# Mutating a nanobody against Pseudomonas UmuD

Target, the Pseudomonas protein UmuD: MNIRAPHVYLVAITGESMQGVGIFDGDLAVVDRAIEPIHGHVVVALLNNEPVCKRLCKRGQEVVLLSENPKFPTRYVLEGDELSIWGVITSTVRRHV

Starting nanobody, numbered sequentially along the chain: EVQLVESGGGLVRAGGSLRLSCAASLRTLDVAPFISGWFRQDPGKEREFVAAIILWDGSTSYPDSVKGRFTISKDNARNAVYLQMNNLKPEDTAVYYCAVAFLYSPPSRQYDYWGQGTQVTVSS

Here is the predicted structure of the unmutated complex.
């Protein structure tokens, strides 16, 4: 993994919305902007200018952003919403100290 | 929506000190700001880097022009970043802007959100 490649970015994870796939509060996530986002990828995105981390679900023309925690709502991307996918999360790093 | 508000600017004599604050109005639930920085702009010049802090691990960086005089720090509970400016010189006169980025590319290359700026004036 080359974190200095020009398409590789780092983000700080907060909250619990993705804990079902092992992404926890305080984790460092590696984001690859060269990967085409497709159904099933975990992405970092702007939804109406709000940064989010969700699983991308594409069903035909419908786009849905899923939390991997049943306590958190599904985010539907509706007509008039602005969605910009920043990139695909490929790995996370968790500090224990 | 992410909004940044700077405060703490003003008029101070050379040799004096000021503490700038950058308060973030954030509603992020999944990601946090990764890096925060301070920049300044003299009239008629390009914006100059002043200080940065990587919020994830607390590491800081400064250009030689302010190293040893300026200190950037964070307060996670208040969602705020500070710039302590000591031993101020007339050359430090500028509008100071805070900025944050959620995506960080080592080395840092861009910031996503900027404040409106606060004036710092250092008199002889």
């Amino acid at each position: 993994m080359n974190i200095r490649a020009p398409h590789v970015y780092l983000v700080a994870i907060t909250g619990e919305s993705m804990q079902g796939v092992g992404i926890f509060d305080g984790d460092l996530a590696v984001v690859d902007r060269a990967i085409e986002p497709i159904h099933g990828h975990v992405v970092v995105a702007l939804l109406n200018n709000e940064p989010v981390c969700k699983r991308l679900c594409k069903r035909g023309q419908e786009v849905v952003l899923l939390s991997e925690n049943p306590k958190f709502p599904t985010r539907y991307v509706l007509e008039g919403d602005e969605l910009s996918i920043w990139g695909v999360i490929t790995s996370t790093v968790r500090r224990h100290v | 929506e992410v909004q940044l508000v700077e405060s703490g600017g003003g008029l101070v004599r050379a040799g004096g000190s000021l503490r700038l604050s950058c308060a973030a109005s954030l509603r992020t639930l999944d990601v946090a700001p990764f890096i925060s920085g301070w920049f300044r702009q003299d009239p008629g010049k390009e914006r100059e880097f002043v200080a940065a802090i990587i919020l994830w691990d607390g590491s800081t960086s400064y250009p030689d022009s302010v190293k040893g005089r300026f200190t950037i720090s964070k307060d996670n509970a208040r969602n705020a970043v500070y710039l302590q400016m000591n031993n101020l010189k007339p050359e430090d006169t500028a509008v100071y802007y805070c900025a944050v980025a959620f995506l960080y590319s080592p080395p840092s290359r861009q910031y996503d959100y900027w404040g409106q700026g606060t004036q710092v004036t250092v008199s002889s």

All the structures here are computed models, and the binding outcomes are predictions drawn from them, not measurements.

## Candidate 1: P107R

With P107R, the binder was predicted to hold the target more firmly. In CDR3, Pro107 had only grazed target Arg4. Arginine lay along the target's N-terminal segment and hydrogen-bonded to the backbone of Arg4, Ala5, Pro6 and Val8. Proline cannot donate hydrogen bonds, so a long donor side chain probably suited this stretch better. The variant became the running best.

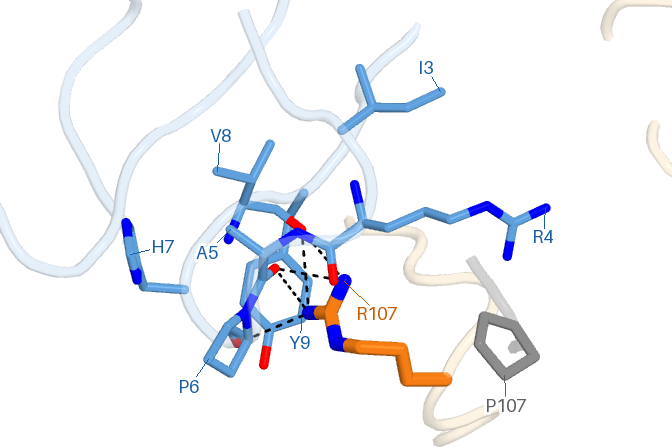
P107R, with the old side chain in gray, the new one in orange and target residues Ile3 to Tyr9 in blue. Here and below, any dashes link polar atoms that lie close in one sampled model; some don't hold up in repeat predictions, and the text doesn't count them.

## Candidate 2: P33L, Y104W and S105Q

It seemed from the models that P33L, Y104W and S105Q left affinity higher. In CDR3, Ser105 had simply rested against target Tyr9. The longer glutamine kept that contact, reached target Pro6 and hydrogen-bonded to the backbone of Arg4, Ala5 and Val8, while binder Arg107 gave up its bond to Pro6.

Trp104 retained tyrosine's backbone bond to target Leu10 but not its packing there, and Leu33 in CDR1 only brushed target Ala12. Gln105 made the most visible change, though its contribution was not isolated. All three mutations were carried forward.

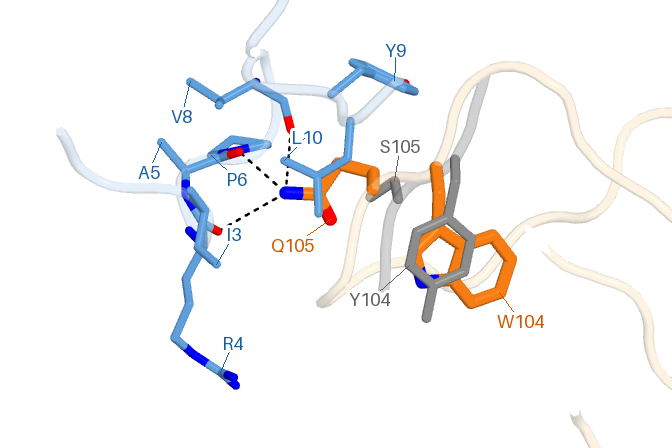
S105Q and Y104W beside target Arg4, Ala5, Pro6, Val8, Tyr9 and Leu10.

## Candidate 3: D30Y and V31L

Of the running best and the D30Y/V31L variant, the better predicted binder was the running best, by far. Asp30 in CDR1 had formed a salt bridge with target Lys54 and hydrogen bonds to Ser17 and the backbone of Thr14 and Cys53. Tyrosine found no lasting contact.

The binder shifted, and residue 31 left target Val11, Pro51 and Val52 for Leu10. A bulky, neutral ring probably could not replace the acidic anchor, although leucine may also have contributed. Neither mutation was kept.

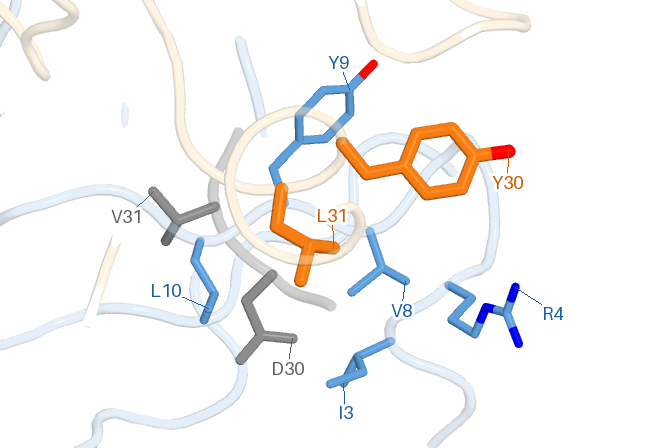
D30Y and V31L, with the old binder overlaid on the new pose, near target Val8, Tyr9 and Leu10.

## Candidate 4: D30N and F34L

The D30N/F34L variant was expected to lose a great deal of affinity. Asn30 preserved aspartate's hydrogen bonds but lost the salt bridge to target Lys54 and the contact with Val52. Also in CDR1, Leu34 still met target Leu10 and Leu28, but traded Val11 for Ala12. The missing charge, the missing aromatic ring or both could have been responsible, and the pair was dropped.

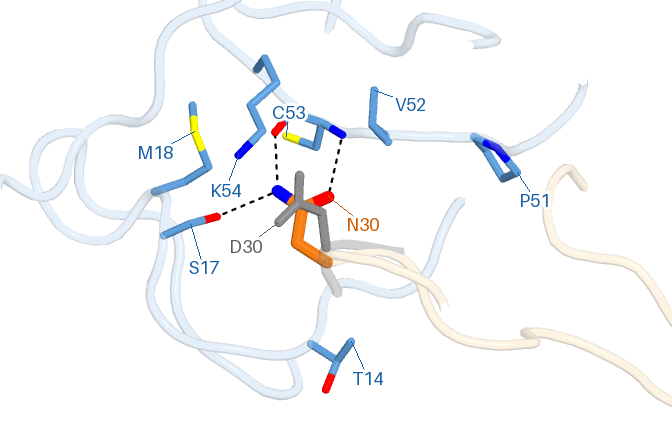
D30N among target Thr14, Ser17, Val52, Cys53 and Lys54.

## Candidate 5: L29T, F34A and F102W

When it came to L29T, F34A and F102W, predicted binding got far worse. Alanine lost Phe34's hydrophobic contacts with target Leu10, Val11 and Leu28, and binder Trp56 in CDR2 lost its hydrogen bond to target Gly26.

In CDR3, Trp102 spread beyond target Pro51 to Val11, Val44, Leu46 and Trp86, while binder residue 29 stayed peripheral. The gap at position 34 plausibly outweighed that extra packing, but the effects could not be separated. The running best stood.

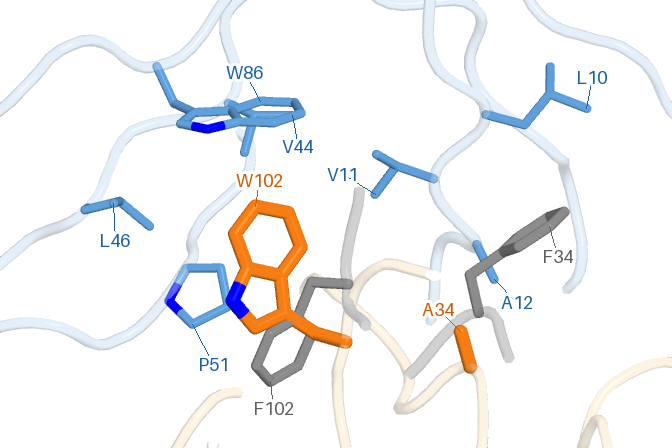
F102W and F34A with target Leu10, Val11, Val44, Leu46, Pro51 and Trp86.

## Candidate 6: L29D and L103F

With L29D and L103F, the modelled binder gripped the target more firmly. Leu103 in CDR3 had touched target Val11 and Trp86. Phenylalanine also reached Val44, Leu46 and Pro51, apparently covering this hydrophobic patch more fully.

Asp29 replaced a loosely engaged CDR1 leucine and sat near target Glu50, a pairing of like charges that would normally repel. Phe103 was thus the more plausible contributor, though neither mutation was tried alone. Both entered the running best.

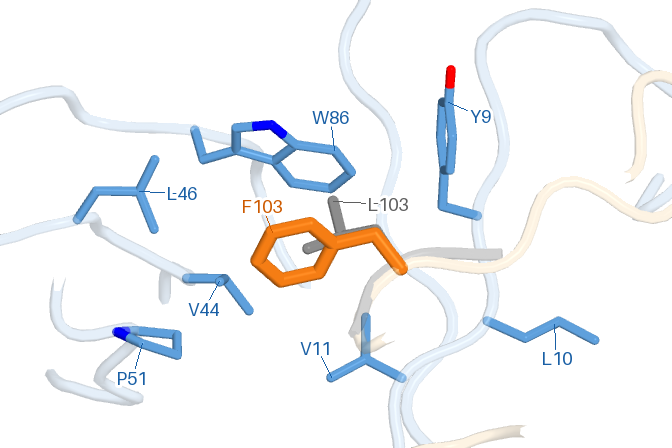
L103F against target Val11, Val44, Leu46, Pro51 and Trp86.

## Candidate 7: R27K

R27K appeared to leave computed affinity about where it was. Arginine and lysine both only skimmed target Glu50 from CDR1, so this swap of positive side chains had little to disturb. Binder Gln105 lost a hydrogen bond to target Ile3, gained in the previous candidate, at no evident cost. Arg27 stayed.

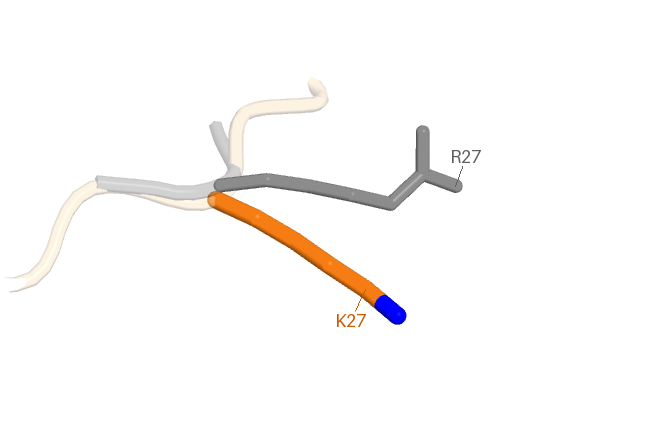
R27K, with no target residue near enough to be drawn.

## Candidate 8: D30E

Between the running best and the D30E variant, neither was clearly the better predicted binder. Glutamate kept the salt bridge to target Lys54 and the hydrogen bonds to Thr14, Ser17 and Cys53, with some packing moving from Cys53 to Lys54. The site seemed to accept extra length as long as the carboxylate remained. Asp30 was retained.

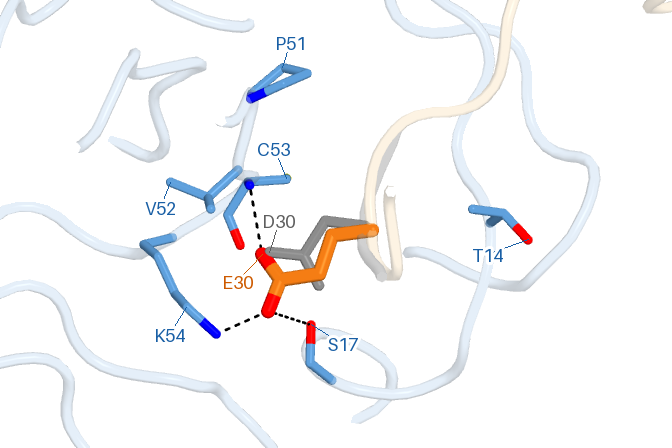
D30E beside target Thr14, Ser17, Cys53 and Lys54.

## Candidate 9: A32D

The A32D variant was predicted to roughly keep the affinity of the running best. Like alanine, aspartate at this CDR1 position paired its backbone with target Ala12 and leaned on Thr14. A main-chain bond needs no particular side chain, which may explain the tolerance. The mutation was not adopted.

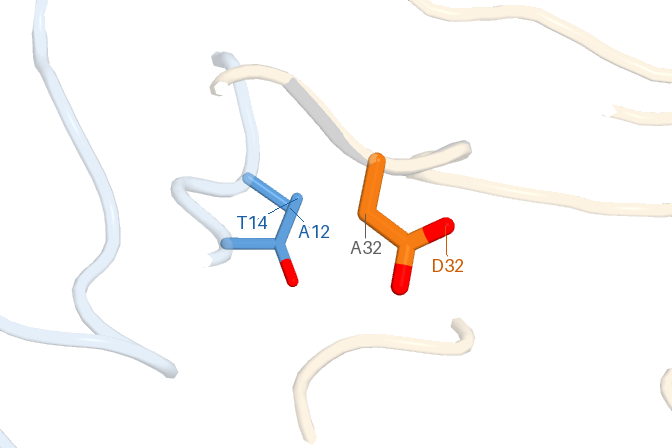
A32D next to target Ala12 and Thr14.

## Candidate 10: W104Q

As for W104Q, modelled binding got worse. Both residues made the same backbone bond to target Leu10, so the direct contacts did not explain the loss. Neighbouring Gln105 lost its bonds to target Ile3 and Ala5 and gained one to Pro6, hinting that an aromatic residue at 104 helped shape CDR3. Trp104 stayed.

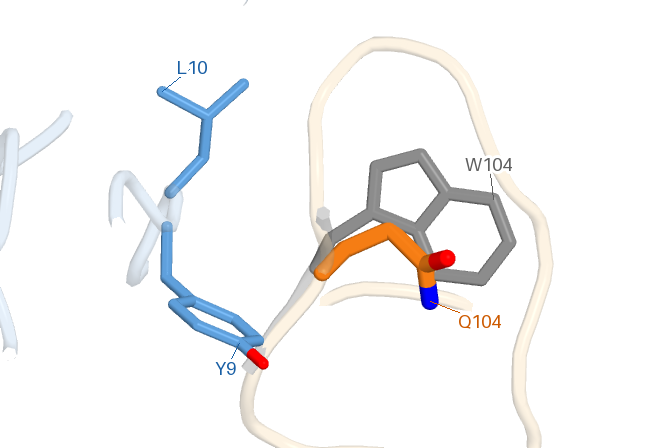
W104Q alongside target Tyr9 and Leu10.

## Candidate 11: F34M and Q105H

With F34M and Q105H, the binder was computed to hold the target less firmly. Methionine reached target Leu28 but missed Leu10, which phenylalanine had also covered. His105 kept glutamine's bonds to target Ala5 and Val8 but not Ile3, and binder Phe103 slipped off target Pro51. Since the Ile3 bond had seemed dispensable with R27K, poorer packing was a reasonable but unproven explanation. Both mutations were discarded.

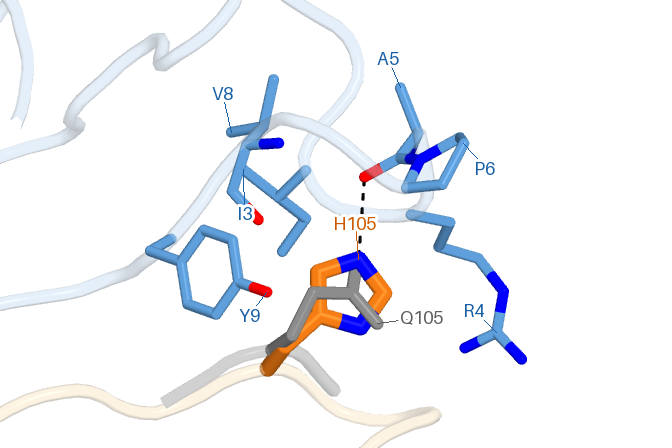
Q105H with target Ile3, Ala5, Pro6, Val8 and Tyr9.

## Candidate 12: D30I, Q105V and P106Y

D30I, Q105V and P106Y seemed to leave predicted affinity far lower. The binder could not be placed reliably, so its new contacts were unknown. Isoleucine and valine lack the polar groups that Asp30 and Gln105 had used, and tyrosine replaced a rigid CDR3 proline that had rested on target Ile3 and Leu10. Any of these could have mattered, and none was kept.

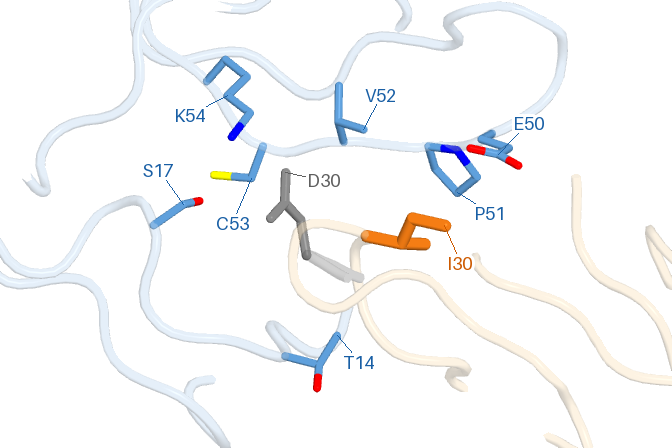
D30I with target Thr14, Ser17, Cys53 and Lys54.

## Candidate 13: R107E

Of the running best and the R107E variant, neither came out ahead in predicted binding. Glutamate turned a like-charge encounter with target Arg4 into a salt bridge, but such pairs often add little when exposed to water. By this stage Arg107 no longer made its earlier backbone bonds, and Gln105 was bonding to that target segment, which may be why arginine had become replaceable. The running best kept Arg107.

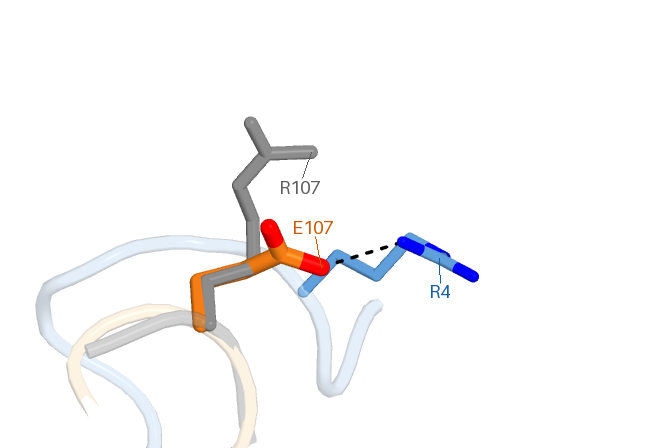
R107E beside target Arg4.

## Candidate 14: D30R

The D30R variant was predicted to lose much of its affinity. Arginine kept the backbone bond to target Thr14 but abandoned Ser17, Val52, Cys53 and Lys54, forming a salt bridge with Glu50 instead. As a lone mutation, this was the clearest evidence for the importance of position 30. A positive side chain probably could not settle beside target Lys54, and the new pairing did not compensate. Asp30 stayed.

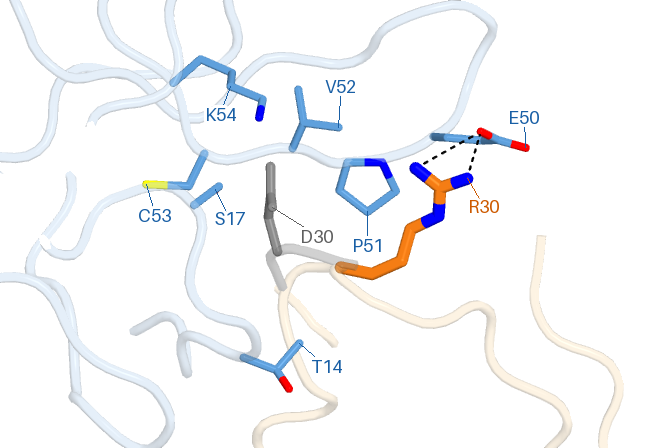
D30R among target Thr14, Ser17, Glu50 and Lys54.

## Candidate 15: T28V, D30K and F103W

When it came to T28V, D30K and F103W, computed binding got much worse. Of aspartate's contacts, Lys30 retained only the backbone bond to target Thr14. Trp103 met target Tyr9 and Trp86 but left Val11, Val44, Leu46 and Pro51, and Val28 lost threonine's faint CDR1 contacts. The charge reversal echoed D30R, though the displaced ring may have added to the damage. All three were dropped.

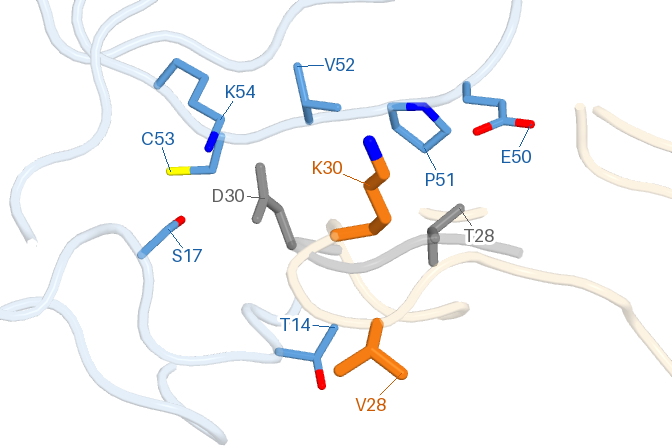
D30K and T28V near target Thr14, Ser17, Glu50, Pro51 and Lys54.

## Candidate 16: R27Y, D30N and F34V

The R27Y/D30N/F34V variant bound the target worse in the prediction. Asn30 again kept the hydrogen bonds without the salt bridge to target Lys54. The short Val34 touched target Ala12 instead of Leu10 and Leu28, while Tyr27 stayed marginal. As in candidate 4, the charge and the ring were removed together, so neither could be singled out. The running best was unchanged.

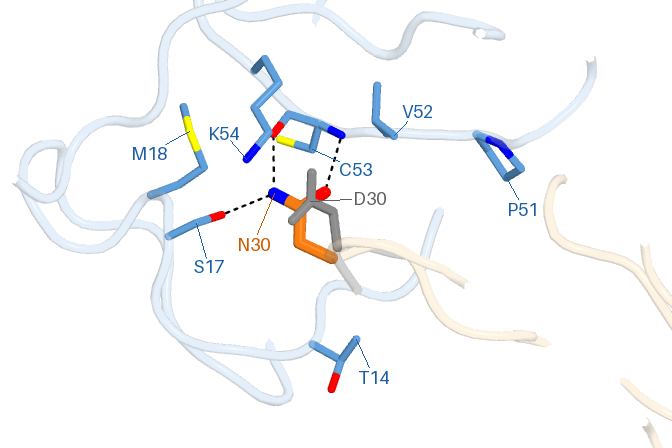
D30N facing target Thr14, Ser17, Cys53 and Lys54.

## Candidate 17: F102H

With F102H, the binder was expected to hold the target less firmly. Both rings sat against target Pro51, and the scattered contact changes elsewhere offered no clear explanation. The more polar histidine may simply have been a poorer partner for proline's nonpolar ring. Phe102 was retained.

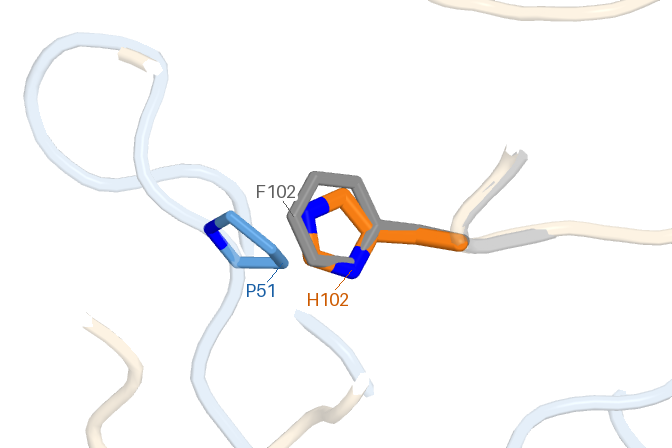
F102H against target Pro51.

## Candidate 18: R27I, F34W and D57N

The models suggested that R27I, F34W and D57N left affinity lower. Trp34 added target Val11 and Ala12 to phenylalanine's contacts, and the backbone of Ile27 bonded to target Glu50. However, Asn57 in CDR2 lost aspartate's contact with target Arg95, binder Trp56 lost its bond to target Gly26, and binder Val31 left target Val11. The larger ring may have displaced its neighbours, or the charge at 57 may have mattered. None of the three was kept.

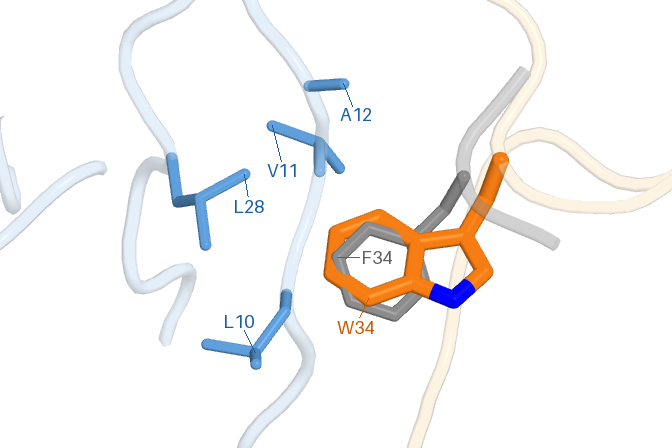
F34W with target Leu10, Val11, Ala12 and Leu28.

## The resulting design

Candidate 6 was the best overall, carrying P33L, L29D, L103F, Y104W, S105Q and P107R. It was predicted to bind far better than the starting nanobody, with a confidently modelled interface.

Its sequence: EVQLVESGGGLVRAGGSLRLSCAASLRTDDVALFISGWFRQDPGKEREFVAAIILWDGSTSYPDSVKGRFTISKDNARNAVYLQMNNLKPEDTAVYYCAVAFFWQPRSRQYDYWGQGTQVTVSS

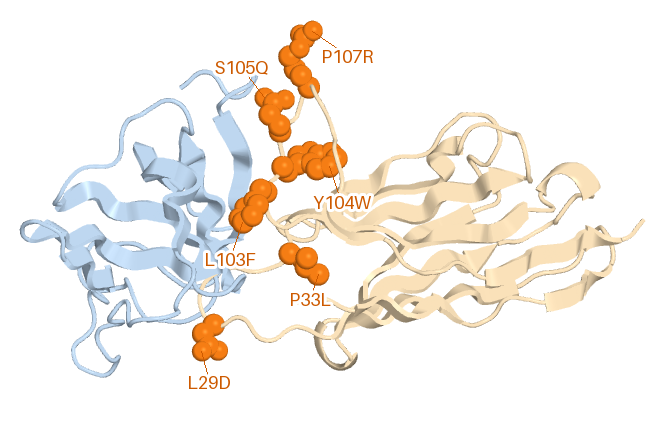
The whole complex, with the target in pale blue, the binder in pale orange and side chains that differ from the start as orange spheres.

## What UmuD wants from a binder

In CDR1, the predictions favored aspartate or glutamate at position 30, facing target Ser17 and Lys54, and phenylalanine at 34, over target Leu10 and Leu28. In CDR2, Trp56 and Asp57 supplied contacts around target Arg95, though neither was varied alone.

In CDR3, they favored phenylalanine at 102 and 103 for the hydrophobic surface around target Pro51 and Trp86, an aromatic residue at 104, and a hydrogen-bond donor such as Gln105 reaching the target's N-terminal backbone. With these in place, binder positions 27, 32 and 107 tolerated the single swaps tried.

The main things to avoid were a positive charge at 30 and polar replacements for the rings at 102 and 104. Every candidate that neutralized position 30 or replaced Phe34 was also predicted to bind worse, although those changes always came with other mutations.